The target was a BadM/Rrf2 family transcriptional regulator from Nostocales.

Target sequence: MELSHKFEYALVAMLEIAKSYKSREPRQIKEIAEIQNIPVRYLDQLLGILRSGGLIKSIRGAKGGYILARKPENISVLDVYRCIERLDDVVSVFDTKIKSPNVAQEIWQEATDAAQSVLQKYTLFDLCEKLAVRKQMELMYYI

Starting nanobody, numbered sequentially rather than by an antibody scheme: DVQLQASGGGSVQAGGSLRLSCVASQNIVSSAVLGWYRQVPGSQRERVALIFETMELYAGSVEGRFTISRDNAKNSIYLQMNNLKPEDSAVYYCRAVYGKDYWGQGTQVTVSS

Computed backbone of the complex, before any changes:
């Protein structure tokens, strides 16, 4: 299991959208891309995948953008990972893992399950808190 | 160092309201990450509410019933708790992150059915 650029950018985009959850103000792609320094074309692709996966909704109109489909507390990091990796891993699902696993495959599955268990423990709420704390401490350091 | 003094706890019947207060010894509430947490004996302390800049987040179990707020002039953090349930019974702690992590001493909330 690796931290792909695809998953990393998807996660930070979800966090930007989560920050506005209370206000329910849609977040525009240009705003997210500028804040997170993500190429707009790439971000548009990722937001499409996240919308198709049911994690965000698009709002139409001049003040449109994206909102979370559910509360930040109810979206785990694993939810984001599965949304991104499932669309990318169609070929790997087609692979030899349908067979009875050998010892190496058993150990790899155990490692993968442990990693996914960790991702399930963290929600977007948890990450928003971590980011707020980090930002507060960084501002104090440079003042 | 910053000291946080929590108050406003007490006993109330289910459906009632309480307002918790937390006074900071310094003028930090406009710049700090502020939160309320609660703990039942034998359990881990759980996050109830968080406020930082324009961001305001709540635990799902309290959303719509509890409101975190602050008053910069009074160096104070508040938790308005409405429609209280027995499950809300706990010691409530205020938290402020301002260069480092500061915690209040806690205030007991008891909700009887």
């Amino acid at each position: 299991m690796e931290l792909s650029h695809k998953f990393e950018y998807a996660l930070v985009a979800m966090l930007e959208i989560a920050k506005s959850y209370k206000s329910r103000e849609p977040r525009q792609i240009k705003e997210i891309a500028e804040i997170q320094n993500i190429p707009v074309r790439y971000l548009d692709q990722l937001l499409g995948i996240l919308r198709s996966g049911g994690l965000i909704k698009s709002i139409r109109g001049a003040k449109g953008g994206y909102i979370l489909a559910r509360k930040p507390e109810n979206i785990s990091v694993l939810d984001v990972y599965r949304c991104i990796e499932r669309l990318d891993d169609v070929v790997s699902v087609f692979d030899t893992k349908i067979k009875s696993p050998n010892v190496a495959q058993e150990i790899w599955q155990e490692a993968t399950d442990a990693a996914q268990s960790v991702l399930q423990k963290y929600t977007l709420f948890d990450l928003c808190e971590k980011l707020a704390v980090r930002k507060q401490m960084e501002l104090m350091y440079y003042i | 160092d910053v000291q946080l003094q929590a108050s406003g706890g007490g006993s109330v019947q289910a459906g009632g309201s309480l307002r918790l207060s937390c006074v900071a010894s310094q003028n930090i509430v406009s710049s700090a990450v502020l939160g309320w947490y609660r703990q039942v004996p034998g359990s881990q302390r759980e996050r109830v509410a968080l406020i930082f800049e324009t961001m305001e987040l709540y635990a799902g179990s309290v959303e719509g019933r509890f409101t975190i707020s602050r008053d910069n002039a009074k160096n104070s953090i508040y938790l308005q708790m409405n429609n209280l349930k027995p499950e809300d019974s706990a010691v409530y702690y205020c938290r402020a992150v301002y260069g480092k992590d500061y915690w209040g001493q806690g205030t007991q909330v008891t909700v009887s059915s």

Every structure and outcome here reflects a computational prediction of the interface, and none was measured at the bench.

The first candidate had glutamate in place of Phe52, isoleucine in place of Leu57 and lysine in place of Ala59, all in the binder's CDR2. Phe52 had lain against the target's Ala132, Lys135 and Gln136, Leu57 against Phe125 and Cys128, and Ala59 had grazed Glu73 and Phe125. It came out far behind the start in the prediction, with no reliable binding arrangement. Trading an aromatic ring for a charge may have cost packing, though any of the edits could have been responsible.

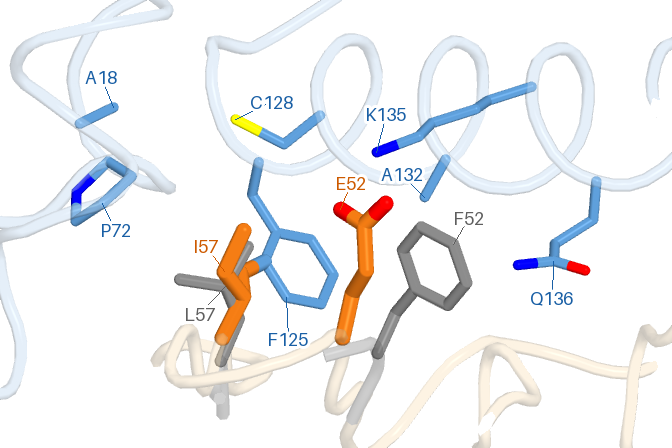
Isoleucine at 57 and glutamate at 52 near the target's Phe125, Cys128 and Ala132, with old side chains gray, new ones orange and target residues blue. The close-ups each come from a single predicted structure, whose polar contacts are dashed; only those that persist from model to model count as bonds in the text.

The next CDR2 candidate carried isoleucine in place of Leu50, glutamate in place of Thr54 and methionine in place of Leu57. Leu50 had touched the target's Phe125 and Glu129, Leu57 its Phe125 and Cys128, and Thr54 nothing consistently. This combination came out ahead and became the working design. Ile50 kept the same partners and Glu54 found no steady one, while Met57 added the target's Ala18 and Pro72. Methionine's longer, flexible chain plausibly filled this nonpolar patch better, although it was not tested alone.

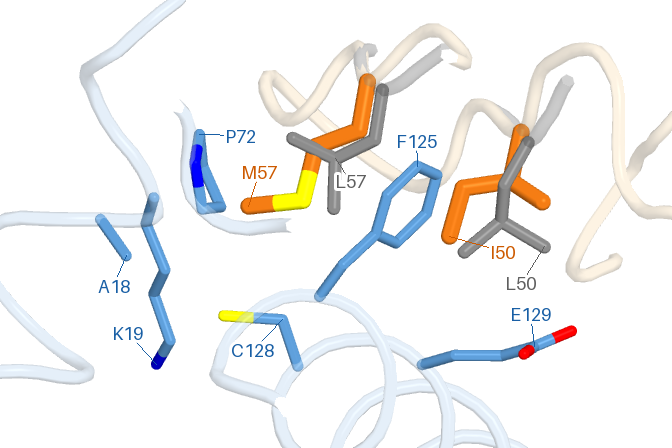
Methionine at 57 and isoleucine at 50 with the target's Ala18, Pro72, Phe125, Cys128 and Glu129.

Arginine in place of Glu53 was paired with tyrosine in place of Ala59. Glu53 had formed a salt bridge with the target's Lys135, and Ala59 had brushed Glu73 and Phe125. The prediction put the candidate far behind and could not settle its position. Arginine would have faced a like charge, and tyrosine may have been too bulky.

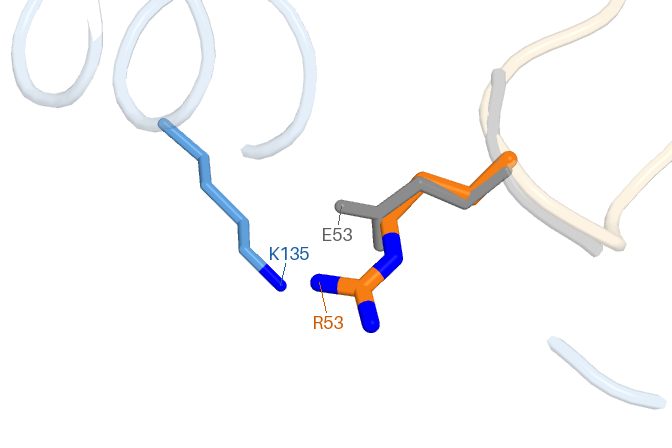
Arginine at 53 and the target's Lys135, with the variant laid onto the earlier design's pose.

In CDR3 came glycine in place of Arg95, phenylalanine in place of Tyr98 and aspartate in place of Gly99. Arg95 had paired with the target's Glu129, Tyr98 had rested on Met140, and Gly99's backbone had hydrogen-bonded to Gln136. This candidate fell far behind, without a dependable fit. Glycine could not preserve the salt bridge, one possible cause.

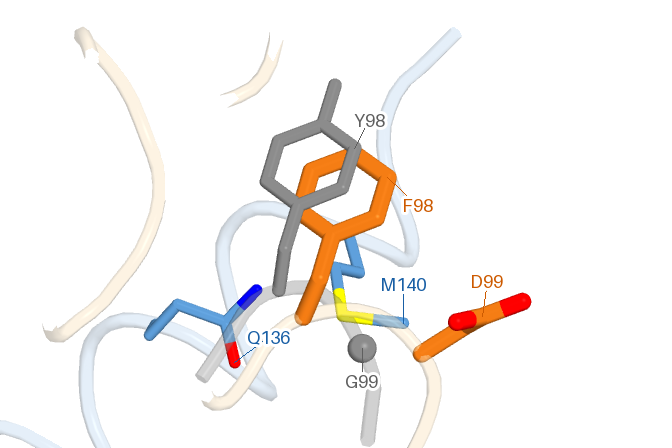
Phenylalanine at 98 and aspartate at 99 with the target's Gln136 and Met140.

Another candidate had tyrosine in place of Phe52, proline in place of Tyr58 and phenylalanine in place of Tyr98. The old residues had met, respectively, the target's helix around Ala132, its Lys22 and its Met140. The result lay far behind the working design, and the complex was uncertain. Proline may have distorted the backbone beside Met57, so the small aromatic edits could not be judged separately.

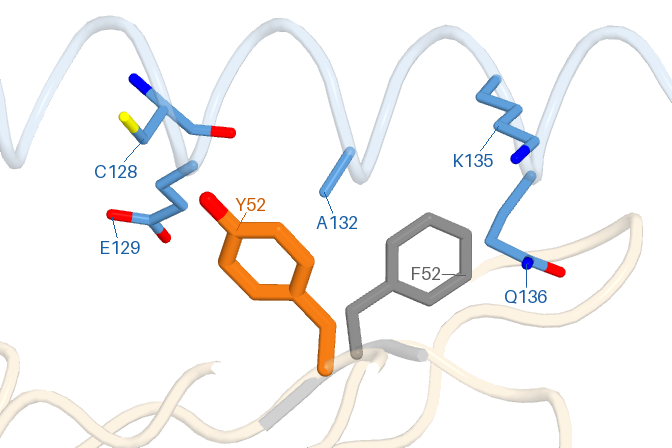
Tyrosine at 52 with the target's Cys128, Glu129, Ala132, Lys135 and Gln136.

Leucine in place of Ala32, in CDR1, accompanied aspartate in place of Glu53 and arginine in place of Ala59. Ala32 had just reached the target's Gln136, Glu53 had bridged to Lys135, and Ala59 had skimmed Glu73 and Phe125. The candidate came out far behind, with no convincing placement. Aspartate kept the charge but perhaps lacked the reach, and either replacement for alanine could have caused crowding.

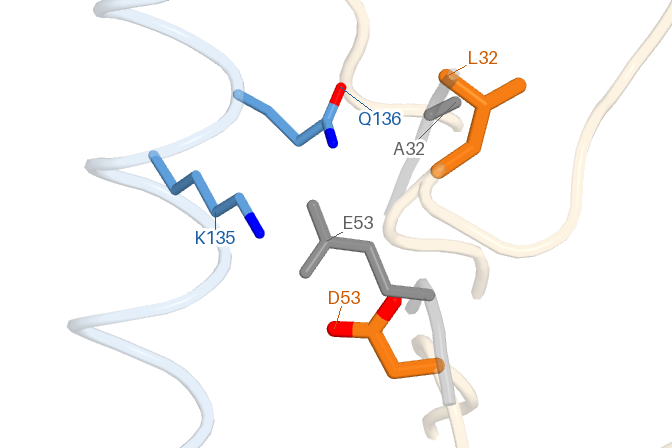
Aspartate at 53 and leucine at 32 with the target's Lys135 and Gln136.

Proline in place of Phe52 was tried with asparagine in place of Tyr98. The two rings had covered the target's Ala132, Lys135 and Gln136, and its Met140, respectively. In the prediction this pair trailed by a wide margin. Pro52 only grazed the target's Cys128 and Ala132, and Asn98 hardly met Gln136. Despite new contacts with Gln136 elsewhere, the binder's Val33, Glu53 and Met55 lost packing, and its Glu63 neared the target's like-charged Glu73. The smaller side chains probably left too much surface uncovered.

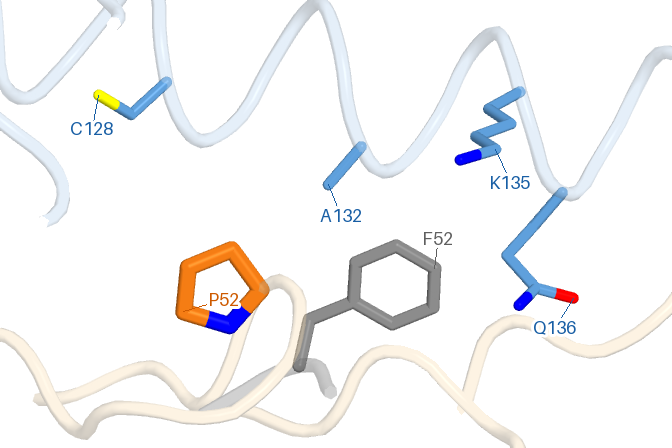
Proline at 52 with the target's Cys128, Ala132, Lys135 and Gln136.

The following candidate had leucine in place of Ile50, isoleucine in place of Phe52 and histidine in place of Tyr58. Ile50 had touched the target's Phe125 and Glu129, Phe52 its Ala132, Lys135 and Gln136, and Tyr58 its Lys22. It landed far behind. Leu50 kept both partners, but His58 had no steady contact, and Ile52 reached only the target's Cys128 and Ala132. The binder gained contacts with Gln136 elsewhere while losing some at Val33, Glu53 and Met57. Hydrophobicity alone seemed a poor substitute for phenylalanine's broad ring.

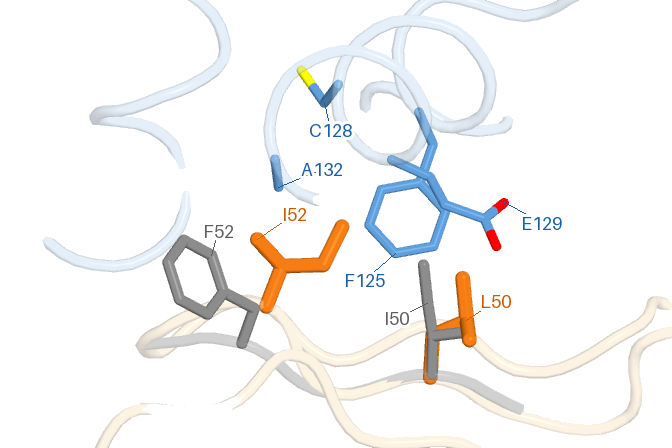
Isoleucine at 52 and leucine at 50 with the target's Phe125, Cys128, Glu129 and Ala132, the old binder laid onto the new pose.

CDR1 then received isoleucine in place of Ser31 and tyrosine in place of Val33. Ser31 had scarcely touched the target's Gln136, while Val33 had sat against Ala132, Val133 and Gln136. The prediction placed this candidate ahead, making it the working design. Tyr33 lay against the target's Glu129, Ala132 and Val133 and hydrogen-bonded to Glu129, and Ile31's backbone bonded to Gln136. The binder's Val97 also engaged Gln136, and its Tyr98 shifted from Met140 to Leu139, while Glu53 lost some packing and one Gly99 hydrogen bond disappeared. Tyrosine's ring and hydroxyl likely suited this partly polar helix face, though the gain belonged to the pair.

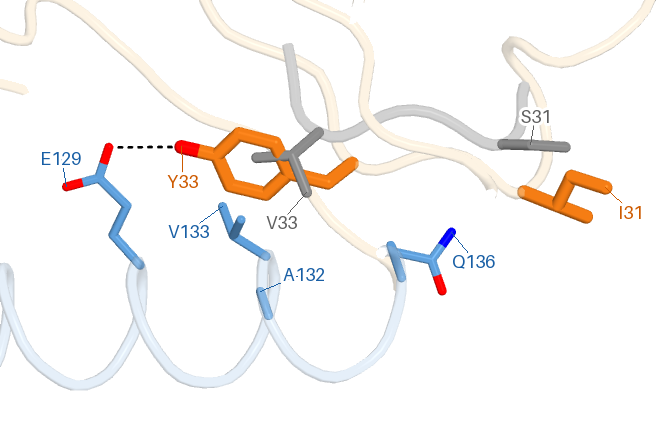
Tyrosine at 33 and isoleucine at 31 with the target's Glu129, Ala132, Val133 and Gln136.

Phenylalanine in place of Ile50 came with glycine in place of Tyr58 and valine in place of Gly99. Ile50 had contacted the target's Phe125 and Glu129, Tyr58 its Lys22, and Gly99 the backbone of Gln136. The candidate came out ahead, and all three edits entered the working design. Phe50 added the target's Cys128, Val99 kept the backbone bond and reached Met140, and Gly58 lightly touched Glu73 and Phe125. The binder's Glu56 formed a salt bridge with Lys22, and its Ala59 settled on Phe125. Added nonpolar packing apparently outweighed lost polar contacts at the binder's Tyr33, Gly60 and Glu63, and its Arg47 approaching the target's like-charged Lys130.

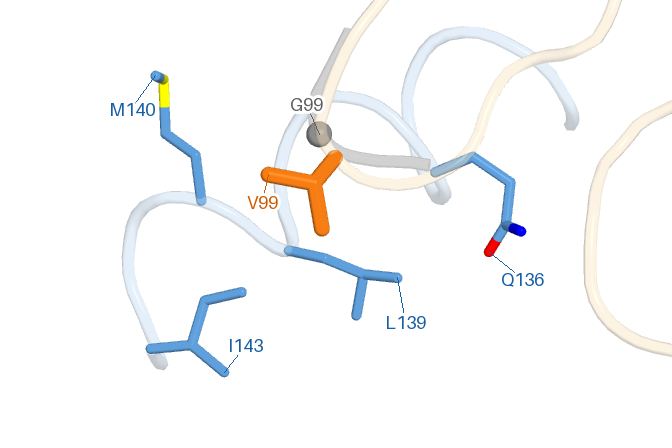
Valine at 99 with the target's Gln136, Leu139, Met140 and Ile143.

Next came isoleucine in place of Tyr33 and valine in place of Met57. Tyr33 had covered the target's Glu129, Ala132 and Val133, and Met57 had spanned Ala18, Pro72, Phe125 and Cys128. This candidate dropped far behind, with no trustworthy orientation. Both shorter, branched replacements may have left gaps.

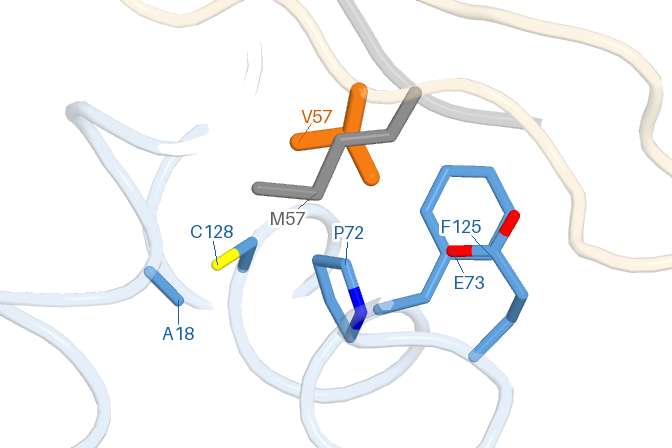
Valine at 57 with the target's Ala18, Pro72, Phe125 and Cys128.

Isoleucine in place of Tyr33 was also combined with leucine in place of Glu53 and proline in place of Met55. Tyr33 had lain along the target's helix at Ala132, Glu53 had paired with Lys135, and Met55 had touched Lys19 and Cys128. The prediction left it far behind and its placement unresolved. Losing a ring, losing a salt bridge and constraining CDR2 could each have contributed.

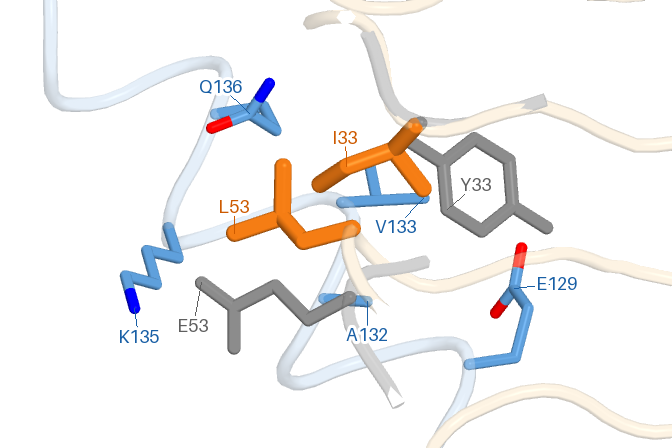
Isoleucine at 33 and leucine at 53 with the target's Glu129, Ala132, Val133 and Lys135, the variant laid onto the earlier design's pose.

A further candidate had alanine in place of Ile31, leucine in place of Phe50 and alanine in place of Val97. The backbones of Ile31 and Val97 had bonded to the target's Gln136, Val97 had also packed against Gln136 and Met137, and Phe50 against Phe125, Cys128 and Glu129. It came out far behind, lacking a credible complex. Backbone bonds could in principle have survived, so reduced side-chain packing seemed the likelier cause.

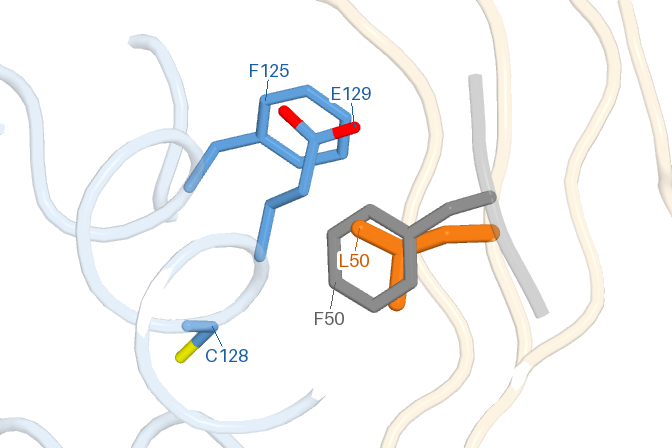
Leucine at 50 with the target's Phe125, Cys128 and Glu129.

Valine in place of Met55 went with isoleucine in place of Val99. Met55 had touched the target's Lys19 and Cys128, and Val99 had rested on Met140 while bonding to Gln136's backbone. The pair ended up far behind in the prediction. Val55 retained only Lys19, which the binder's Glu54 no longer touched, and Ile99 lost the backbone bond and merely brushed Met140. Valine was perhaps too short at 55, and isoleucine too large at 99.

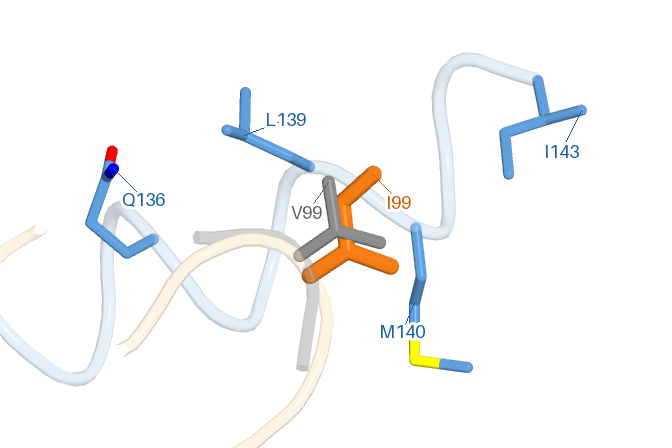
Isoleucine at 99 with the target's Gln136, Leu139, Met140 and Ile143.

Glutamine in place of Tyr33 was joined by glutamine in place of Met57. Tyr33 had contacted the target's Glu129, Ala132 and Val133, and Met57 its Ala18, Pro72, Phe125 and Cys128. This candidate came out far behind, with no well-defined fit. Glutamine resembles methionine in length, but its polar amide probably suited that nonpolar patch poorly, and it could not supply a ring at 33.

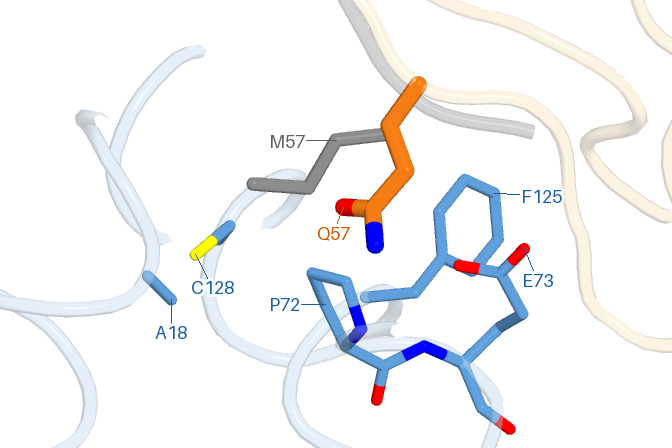
Glutamine at 57 with the target's Ala18, Pro72, Phe125 and Cys128, the variant laid onto the earlier design's pose.

The best design overall was therefore the working design carrying Ile31, Tyr33, Phe50, Glu54, Met57, Gly58 and Val99. It came out far ahead of the start, with a confidently predicted interface.

Final sequence: DVQLQASGGGSVQAGGSLRLSCVASQNIVSIAYLGWYRQVPGSQRERVAFIFEEMEMGAGSVEGRFTISRDNAKNSIYLQMNNLKPEDSAVYYCRAVYVKDYWGQGTQVTVSS

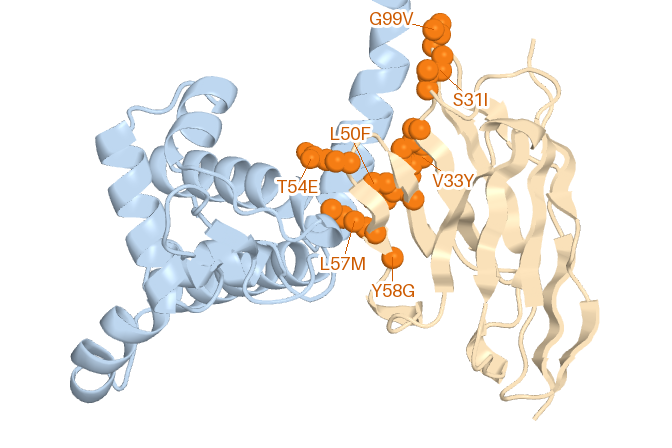
The whole final complex, with the target pale blue, the binder pale orange and side chains that differ from the start as orange spheres.

The predictions favored a binder that covered the target's helix from Phe125 to Met140 with nonpolar side chains. That meant aromatic rings at binder positions 33, 50 and 52, methionine at 55 and 57 to reach across from the target's Cys128 toward Lys19 and Ala18, and compact valines at 97 and 99 against Met137 and Met140. The backbones at 31, 97 and 99 hydrogen-bonded to the target's Gln136.

Complementary charges surrounded that packing. The binder's framework Arg47 paired with the target's Asp126 and Glu129, and its Arg95 and Tyr37 also engaged Glu129, while its Glu53 and Glu56 met the target's Lys135 and Lys22.

The predictions disfavored candidates that replaced Phe52 or Glu53, removed the ring at 33, put beta-branched or polar residues at 57, enlarged Ala59 or introduced proline into CDR2. Because edits always came in groups, these preferences remained inferences about each position.